# Side-chain replacements in a minibinder against a Methanomicrobiaceae peptidase domain protein

The target is a peptidase domain protein from Methanomicrobiaceae.

Target sequence: MITCTASAQIIEEKNGYIVRSGYDVEEETGVLSMNSLASSLYSIRQGDINYHSNYVSSGKTLITYDVDWGDSDNDLGLQVVTPDGTYLGYYHDSIDGSTDGRIYLEISNPGDLSSGSWKGRVRGYSVSGTEYYDWEVIAA

Starting binder sequence: NIPPAIIRALIAFILAIHRRLHRALRRFLKDTDEREERRRQEGEGGEHGLSEEERRRRRRIREALEAAVRITERLLRILIRALRA

In silico complex, binder last:
């Protein structure tokens, strides 16, 4: 019997970036994420794109995105654009086979992350009325 | 002087409450939106959608949830600053 530690699955590799998704990683990073209390509530409707930006200083090796709307009936997508212009996504809550209204990503590359403005775009792919989501980004 | 382990436990506890308040606020906003839409579809939603009393009550609840979110966020910032001192 093998005891598995929770680990994110790689869902995309592009231009050296490794994008991973998994639900159990939050507890470990949640304790370490005290610096990023910039989580905010945003609203979105069908077809809208909300633009977010987070500055990442040099020397960071991991950036995480957590988008939580909690409603499996609505479909939101997240696209990340790195400071050097790499487009990652759009990702949906279905990327790991479970639709729970939450997108959690870990993004790294073999060195330090590109410093600068990391952009996040949340798009309402299928939204009835107005959906509300929490937005949380952590760089470590 | 408060031991760092206690500060970390308080942070974890308050963070859990903070996240639950965010979820409660999201659910409350969606419930309010759904009630307004239902009233409009039933023909009750002209200038008399939700009553002024009901709208005032729901605004007070929303404001209380928002205040609780802000209070827990401020408390977390104080505790994190204390941990780093």
């Amino acid at each position: 019997m093998i005891t598995c530690t929770a680990s994110a699955q790689i869902i995309e590799e592009k231009n050296g970036y490794i994008v991973r998704s998994g639900y159990d990683v939050e507890e470990e990073t949640g304790v370490l994420s005290m610096n990023s209390l910039a989580s905010s509530l945003y609203s979105i409707r069908q077809g809208d794109i909300n633009y977010h930006s987070n500055y990442v200083s040099s020397g960071k090796t991991l950036i995480t995105y957590d988008v939580d709307w909690g409603d499996s009936d609505n479909d939101l997508g997240l696209q990340v654009v790195t400071p050097d212009g790499t487009y990652l996504g759009y990702y949906h809550d279905s990327i790991d086979g479970s639709t729970d209204g939450r997108i959690y990503l870990e993004i790294s590359n073999p060195g330090d992350l590109s410093s600068g403005s990391w952009k996040g775009r949340v798009r309402g792919y299928s939204v009835s009325g107005t959906e509300y989501y929490d937005w949380e980004v952590i760089a470590a | 002087n408060i031991p760092p382990a206690i500060i970390r436990a308080l942070i974890a506890f308050i963070l859990a409450i903070h996240r639950r308040l965010h979820r409660a606020l999201r659910r409350f906003l969606k419930d309010t939106d759904e009630r307004e839409e239902r009233r409009r579809q039933e023909g009750e939603g002209g200038e008399h959608g939700l009553s002024e009393e009901e709208r005032r009550r729901r605004r007070r609840i929303r404001e209380a949830l928002e205040a609780a979110v802000r209070i827990t966020e401020r408390l977390l910032r104080i505790l994190i600053r204390a941990l780093r001192a």

All structures and effects are computed predictions, and none has been confirmed by experiment.

## Step 1: A9→I + L15→I

The binder replacements A9→I + L15→I are predicted to leave binding about the same, so the starting design remains the parent, the best design so far. In the binder's first helix, position 9 makes no lasting contact with either side chain. L15 grazes target G30 and M34, whereas I15 rests against M34, without evident benefit.

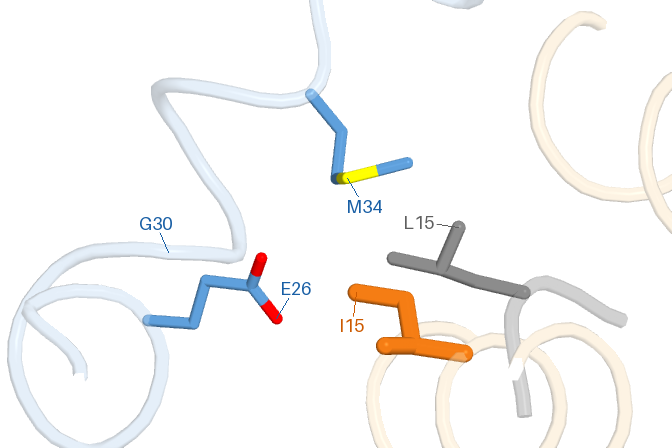
L15→I near target E26, G30 and M34, with the old side chain gray, the new one orange and target residues blue. Dashes in these pictures mark polar contacts in a single prediction; the description keeps to bonds found in a majority of the models.

## Step 2: H18→N + R26→K + K30→R

Together these replacements are expected to hurt badly, leaving no reliable pose. In the parent, H18 brushes target S39, R26 forms salt bridges with target D68 and D134, and K30 with target D71 and E131. Both positive charges are conserved, which suggests that side-chain shape matters too, although N18 may contribute.

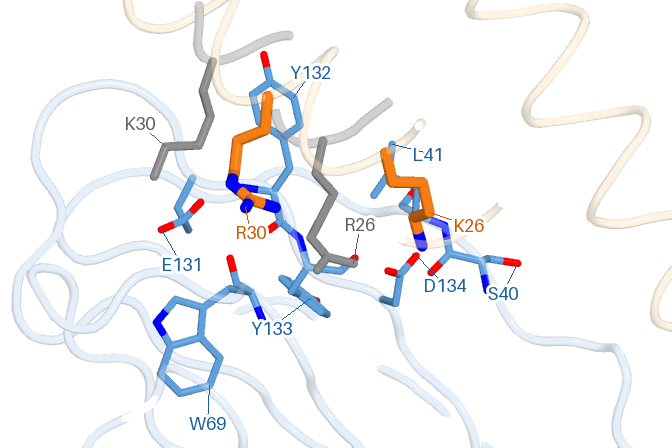
R26→K + K30→R overlaid on the parent's pose, near target W69, E131, Y132 and D134.

## Step 3: D33→M + R77→Y + R84→L

This set is predicted to impair binding severely. Binder D33 hydrogen-bonds to target Y132; on the second helix, R84 hydrogen-bonds to target N35 and R77 skims target L37 and A38. The variant cannot be placed with confidence, perhaps because methionine and leucine cannot reproduce those hydrogen bonds.

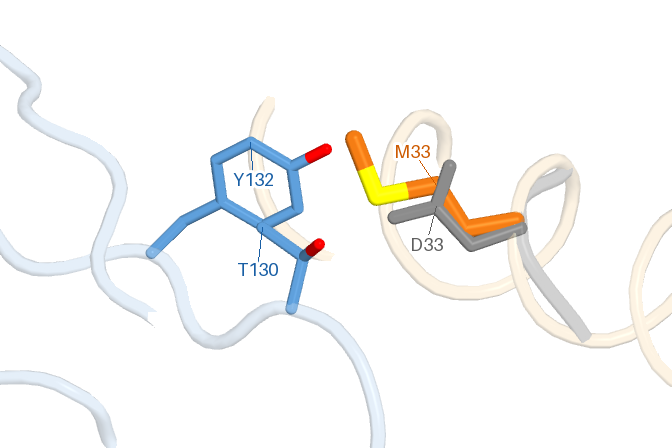
D33→M overlaid on the parent's pose, beside target T130 and Y132.

## Step 4: R26→L + R77→P

The pair is expected to hurt greatly, and the pose becomes uncertain. Besides forming salt bridges, binder R26 lies against target L41, W69, Y132 and Y133. Leucine lacks its reach and charge, while proline at the lightly engaged position 77 may distort the second helix.

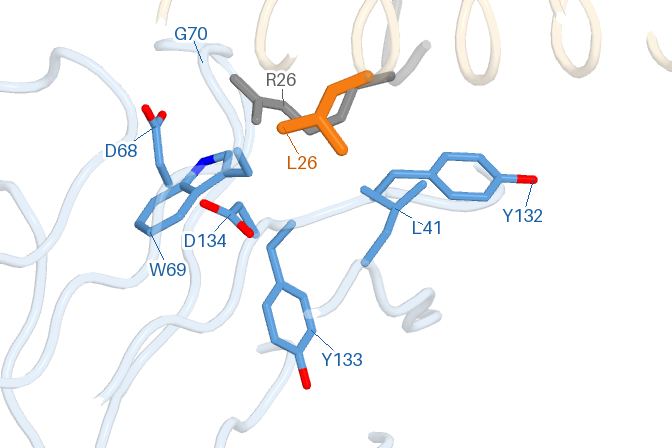
R26→L among target L41, D68, W69, Y132 and D134.

## Step 5: H22→R + R26→H + K30→Y

These replacements are predicted to impair binding, and no dependable complex emerges. The parent's H22 hydrogen-bonds to target D134. Mostly neutral histidine and tyrosine probably forfeit the salt bridges of binder R26 and K30, and a new arginine at 22 apparently cannot compensate.

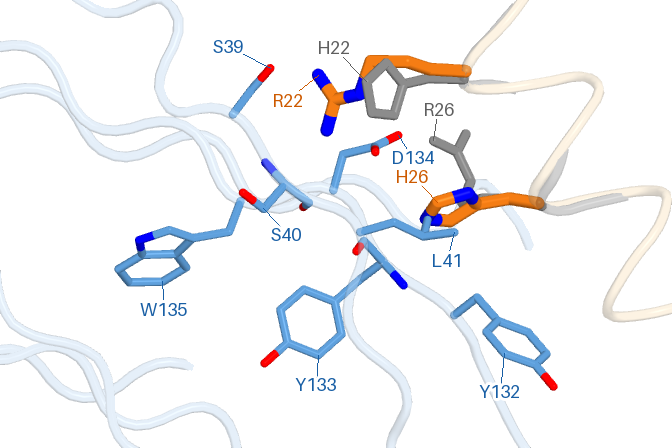
H22→R + R26→H overlaid on the parent's pose, near target L41, Y132 and D134.

## Step 6: R19→I + L25→P + R84→Q

This combination is expected to hurt severely. It removes binder R19, which pairs with target E136, and L25, which leans on target L41, and shortens the hydrogen-bond partner of target N35. Proline beside binder R26 may also bend the first helix, though the new pose is too uncertain to tell.

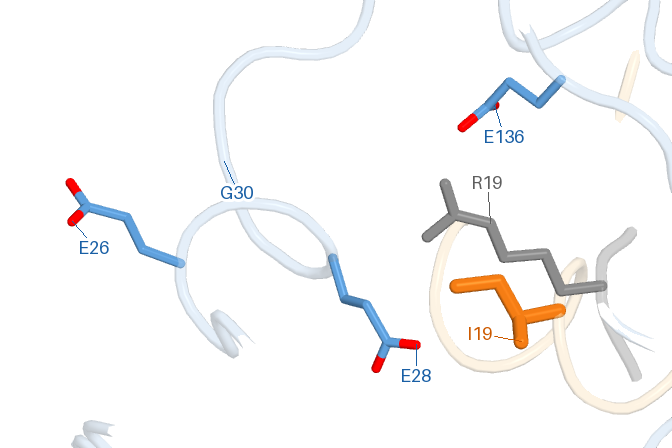
R19→I near target E26, E28 and E136.

## Step 7: R19→K + K30→F + L76→E

The changes are predicted to impair binding sharply, with no trustworthy placement. Lysine keeps the charge facing target E136, but phenylalanine cannot form salt bridges with target D71 and E131. Glutamate replaces a leucine lying on target L37, adding negative charge that probably suits this acidic surface poorly.

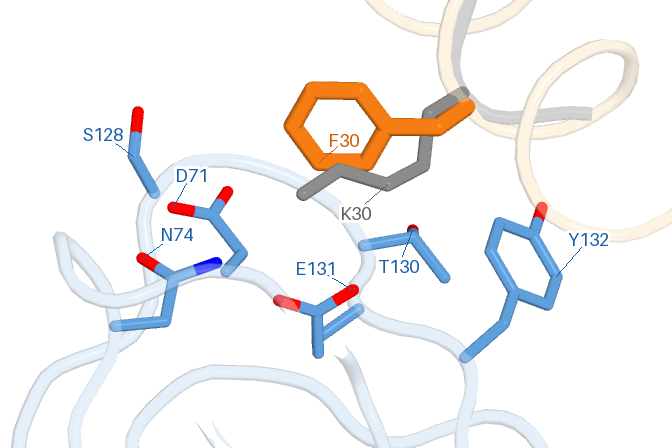
K30→F overlaid on the parent's pose, near target D71, E131 and Y132.

## Step 8: H22→Y + D33→F + E73→L

This trio is expected to hurt greatly, and its contacts cannot be assigned. Large rings replace binder H22 and D33, the hydrogen-bond partners of target D134 and Y132, and may crowd those sites. Binder E73 only grazes target L37, so it has less to lose.

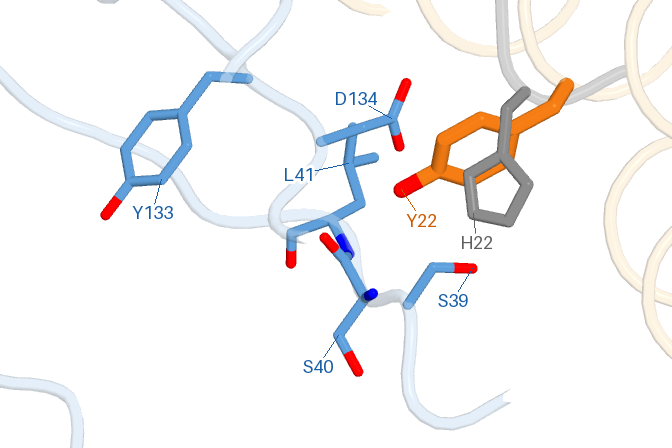
H22→Y overlaid on the parent's pose, near target S39, L41 and D134.

## Step 9: L15→Q + L29→F + E73→S

The set is predicted to impair binding. Binder L29 sits against target Y132, while L15 and E73 make only glancing contacts. Phenylalanine may be too bulky for that spot, but without a credible pose the cause stays open.

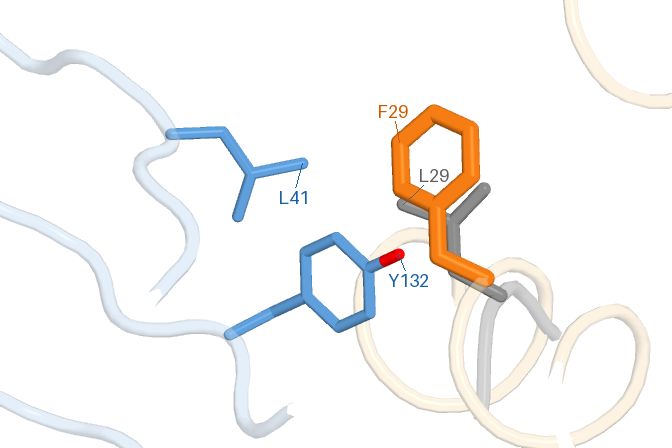
L29→F beside target L41 and Y132.

## Step 10: L15→I + L25→Y + R70→A

These replacements are expected to help, and the variant becomes the parent. Binder Y25 rests on target L41 as leucine did, I15 skims target E26 and G30 instead of G30 and M34, and position 70 still has no lasting contact. Binder R26 gains a hydrogen bond to the backbone of target D68. The neighbouring tyrosine may help seat it, but no replacement is tested alone.

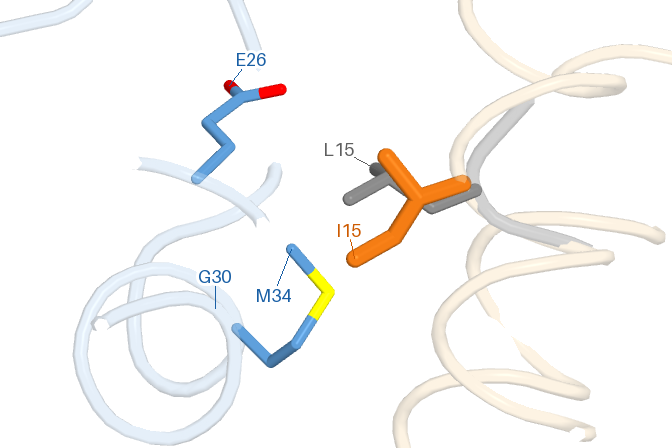
L15→I near target E26, G30 and M34, with the old binder overlaid on the new pose.

## Step 11: E73→Y + R84→M

This pair is predicted to impair binding relative to the new parent. Binder Y73 presses on target L37 and A38, which glutamate only brushed, while M84 loses arginine's faint contact with target V31. Packing appears to increase, so the contacts do not readily explain the result.

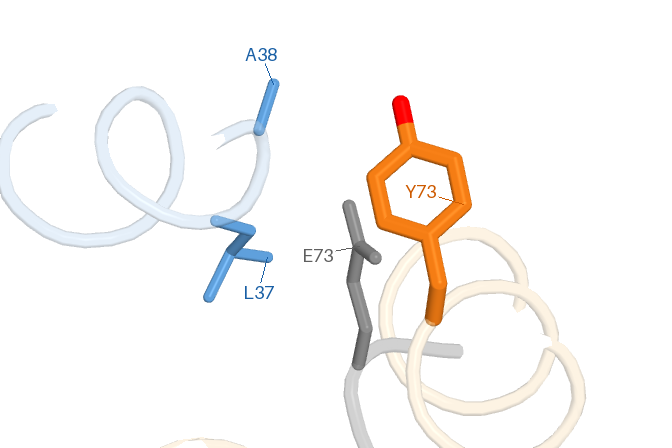
E73→Y beside target L37 and A38.

## Step 12: H22→F + R23→E + Y25→T

The combination is expected to hurt badly, and the pose is unresolved. In this parent R23 forms a salt bridge with target D68, which glutamate would probably repel. Phenylalanine cannot keep the hydrogen bond to target D134, and threonine offers target L41 less surface.

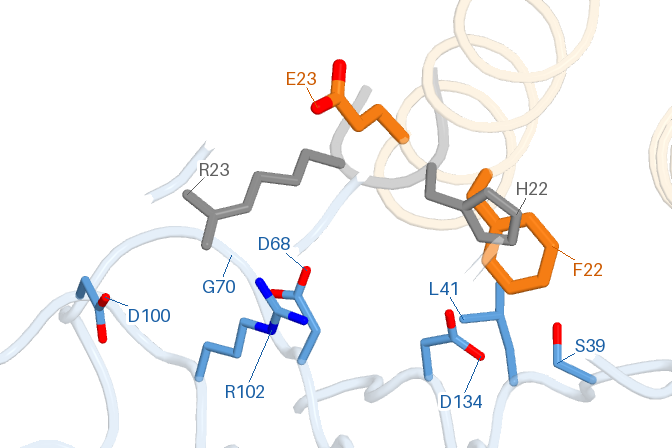
H22→F + R23→E near target D68, D100 and D134.

## Step 13: R19→M + R23→L + Y25→F

These changes are predicted to impair binding severely, leaving no convincing complex. Methionine removes the like-charge approach of binder R19 to target R102, and phenylalanine retains a ring for target L41. Any relief is apparently outweighed, perhaps by losing the salt bridge from binder R23 to target D68.

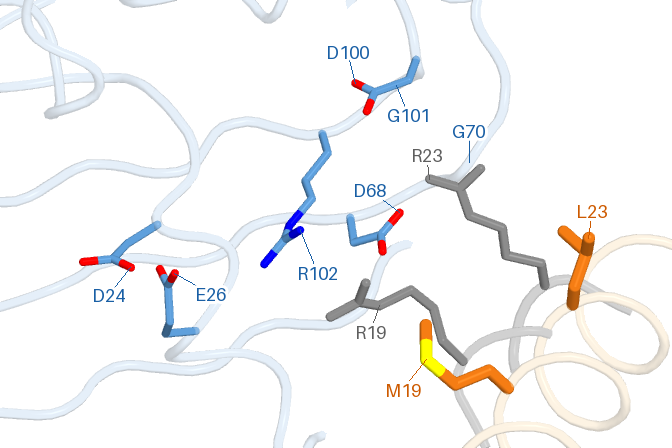
R19→M + R23→L near target E26, D68 and R102.

## Step 14: R19→M + R27→G + L76→R

This set is expected to hurt greatly, and the binder's placement is doubtful. Removing the charge near target R102 again brings no net gain. Binder R27 scarcely reaches target G70, but glycine may loosen its helix, and arginine replaces a leucine nestled against target M34 and L37.

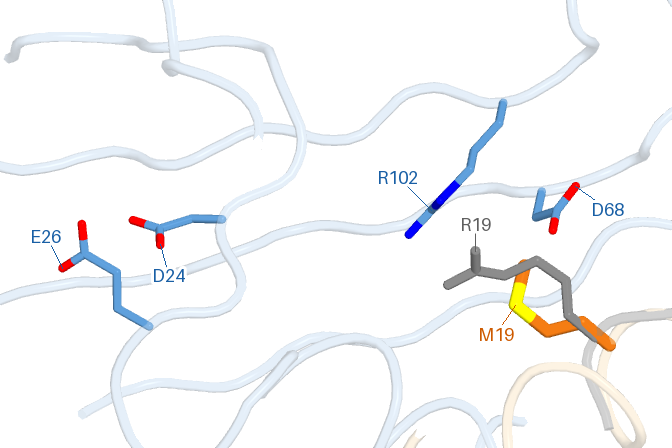
R19→M near target D24, E26, D68 and R102.

## Step 15: H22→S + L76→R

The pair is predicted to improve binding and is carried forward. Binder S22 only grazes target D134, without histidine's hydrogen bond. R76 trades leucine's packing against target M34 and L37 for light contact with G30, S33 and E136. These sparser contacts do not explain the gain, but the result suggests that L76→R alone does not account for step 14.

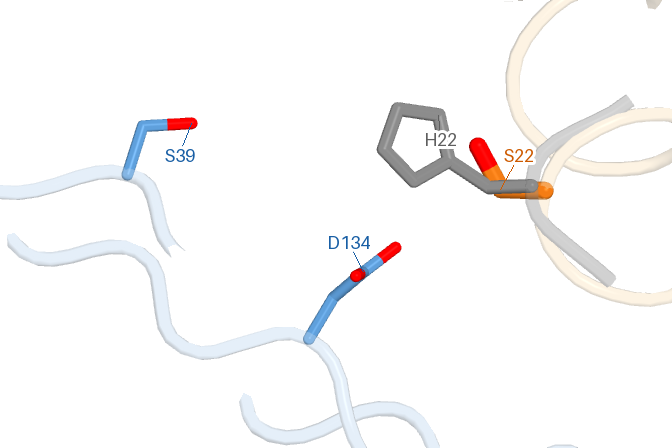
H22→S beside target S39 and D134.

## Step 16: R26→Y + I80→M

These replacements are expected to hurt severely, with no reliable pose. Tyrosine could pack among the target's aromatic residues, but cannot reproduce the salt bridges from binder R26 to target D68 and D134. Methionine may also disturb the fit of binder position 80 against target G30 and M34.

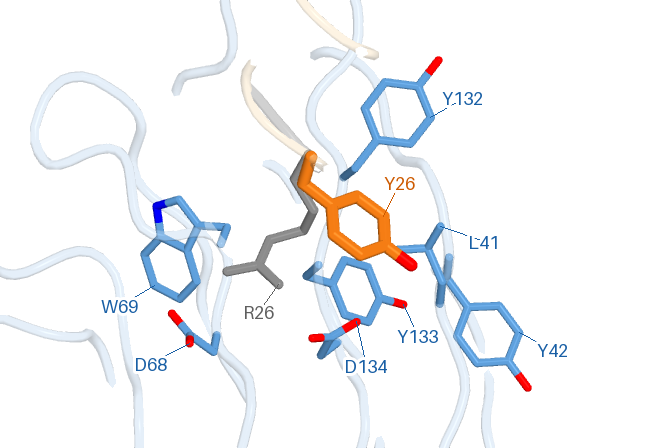
R26→Y overlaid on the parent's pose, among target D68, W69, Y132 and D134.

## Step 17: V69→S + I80→A + R84→N

This trio is predicted to impair binding, and the pose shifts. Binder I80 and R84 both lie against target M34; A80 keeps only a trace of that contact and N84 has no steady partner. Binder position 69 stays unengaged, so lost packing is a plausible cause.

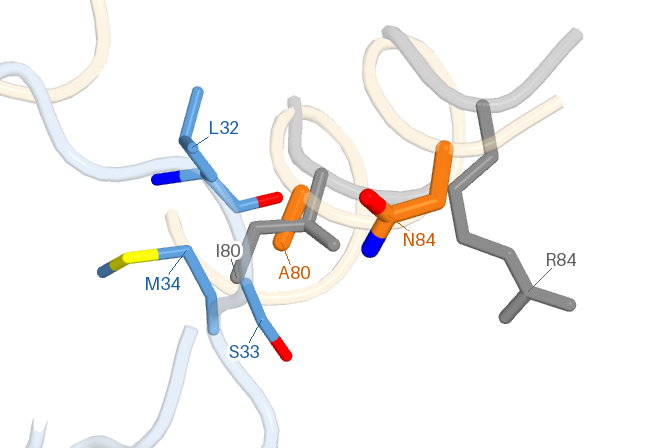
I80→A + R84→N near target L32, S33 and M34, with the old binder overlaid on the new pose.

## Step 18: R19→N + L29→Y + L83→Q

The set is expected to hurt badly, and the arrangement becomes uncertain. Although close to target R102, the parent's R19 forms a salt bridge with target E26, which asparagine cannot make. Tyrosine may crowd target Y132, as phenylalanine may in step 9. Binder L83 has only marginal contact with target V31 to lose.

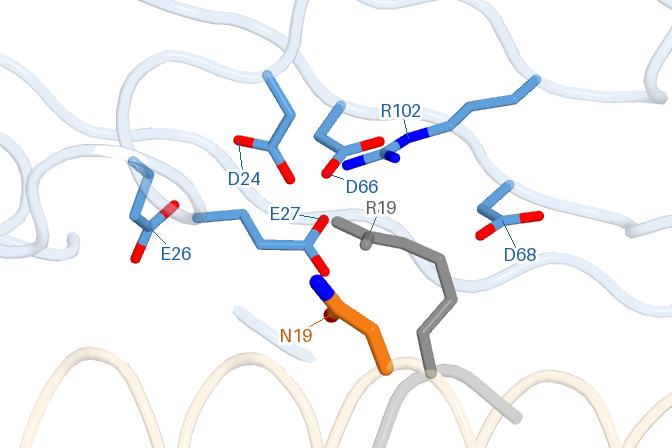
R19→N near target E26, D66 and R102.

## Step 19: L10→M + E73→W + R84→N

This combination is predicted to improve binding and is retained. Where binder E73 had no lasting contact, W73 lies against target S36, S39 and E136. N84 gives up arginine's contact with target M34, and position 10 remains unengaged.

The pose shifts: binder I15 settles on target L32, while binder R26 and R76 gain hydrogen bonds to the backbones of target Y132 and L32, respectively. The broad tryptophan ring plausibly favors this seating, though its effect is not isolated.

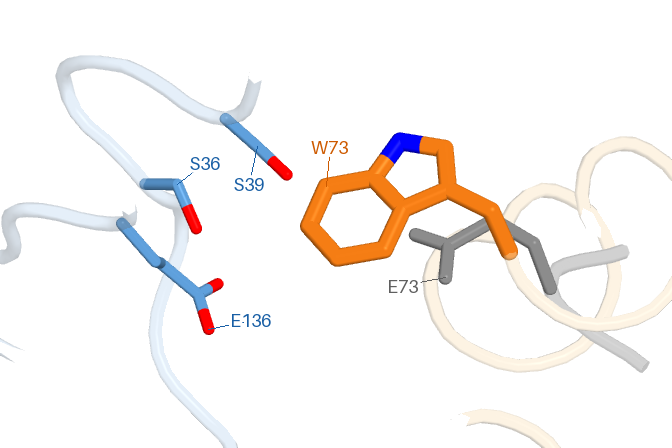
E73→W beside target S36, S39 and E136.

## The final design

The step 19 variant is the best overall, with a confidently modelled interface and far better predicted binding than the start. It carries L10→M + L15→I + H22→S + L25→Y + R70→A + E73→W + L76→R + R84→N.

Final binder sequence: NIPPAIIRAMIAFIIAIHRRLSRAYRRFLKDTDEREERRRQEGEGGEHGLSEEERRRRRRIREALEAAVAITWRLRRILIRALNA

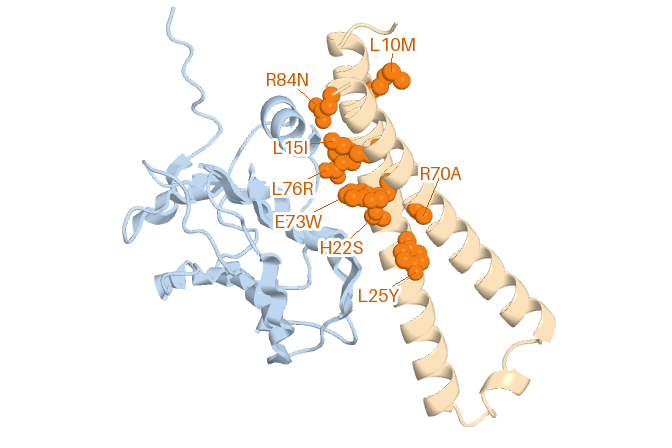
The final complex, with the target pale blue, the binder pale orange and side chains that differ from the start as orange spheres.

## What the target wants from a binder

The predictions favor a first helix that presents positive side chains to the target's acidic residues. Binder R26 is central, bridging target D68 and D134 amid aromatic packing. Binder K30 pairs with target D71 and E131, R23 with target D68, and R19 with target E28. Around them, the favored binder has a small serine at 22 hydrogen-bonding to target D134, tyrosine at 25 on target L41, and leucine at 29 and aspartate at 33 against target Y132.

Nonpolar binder residues I11, A12, I15 and I80 cover the target's helical T29, L32 and S33. On the binder's second helix, the predictions also favor tryptophan at 73 and arginine at 76, which ends up forming a salt bridge with target E136.

The predictions disfavor replacing the basic residues at binder positions 19, 23, 26 and 30, even where charge is conserved. They also disfavor large rings at 22, 29 or 33, glutamate at 23 or 76, and proline or glycine within the helices. Because every step combines replacements, these individual preferences remain inferences.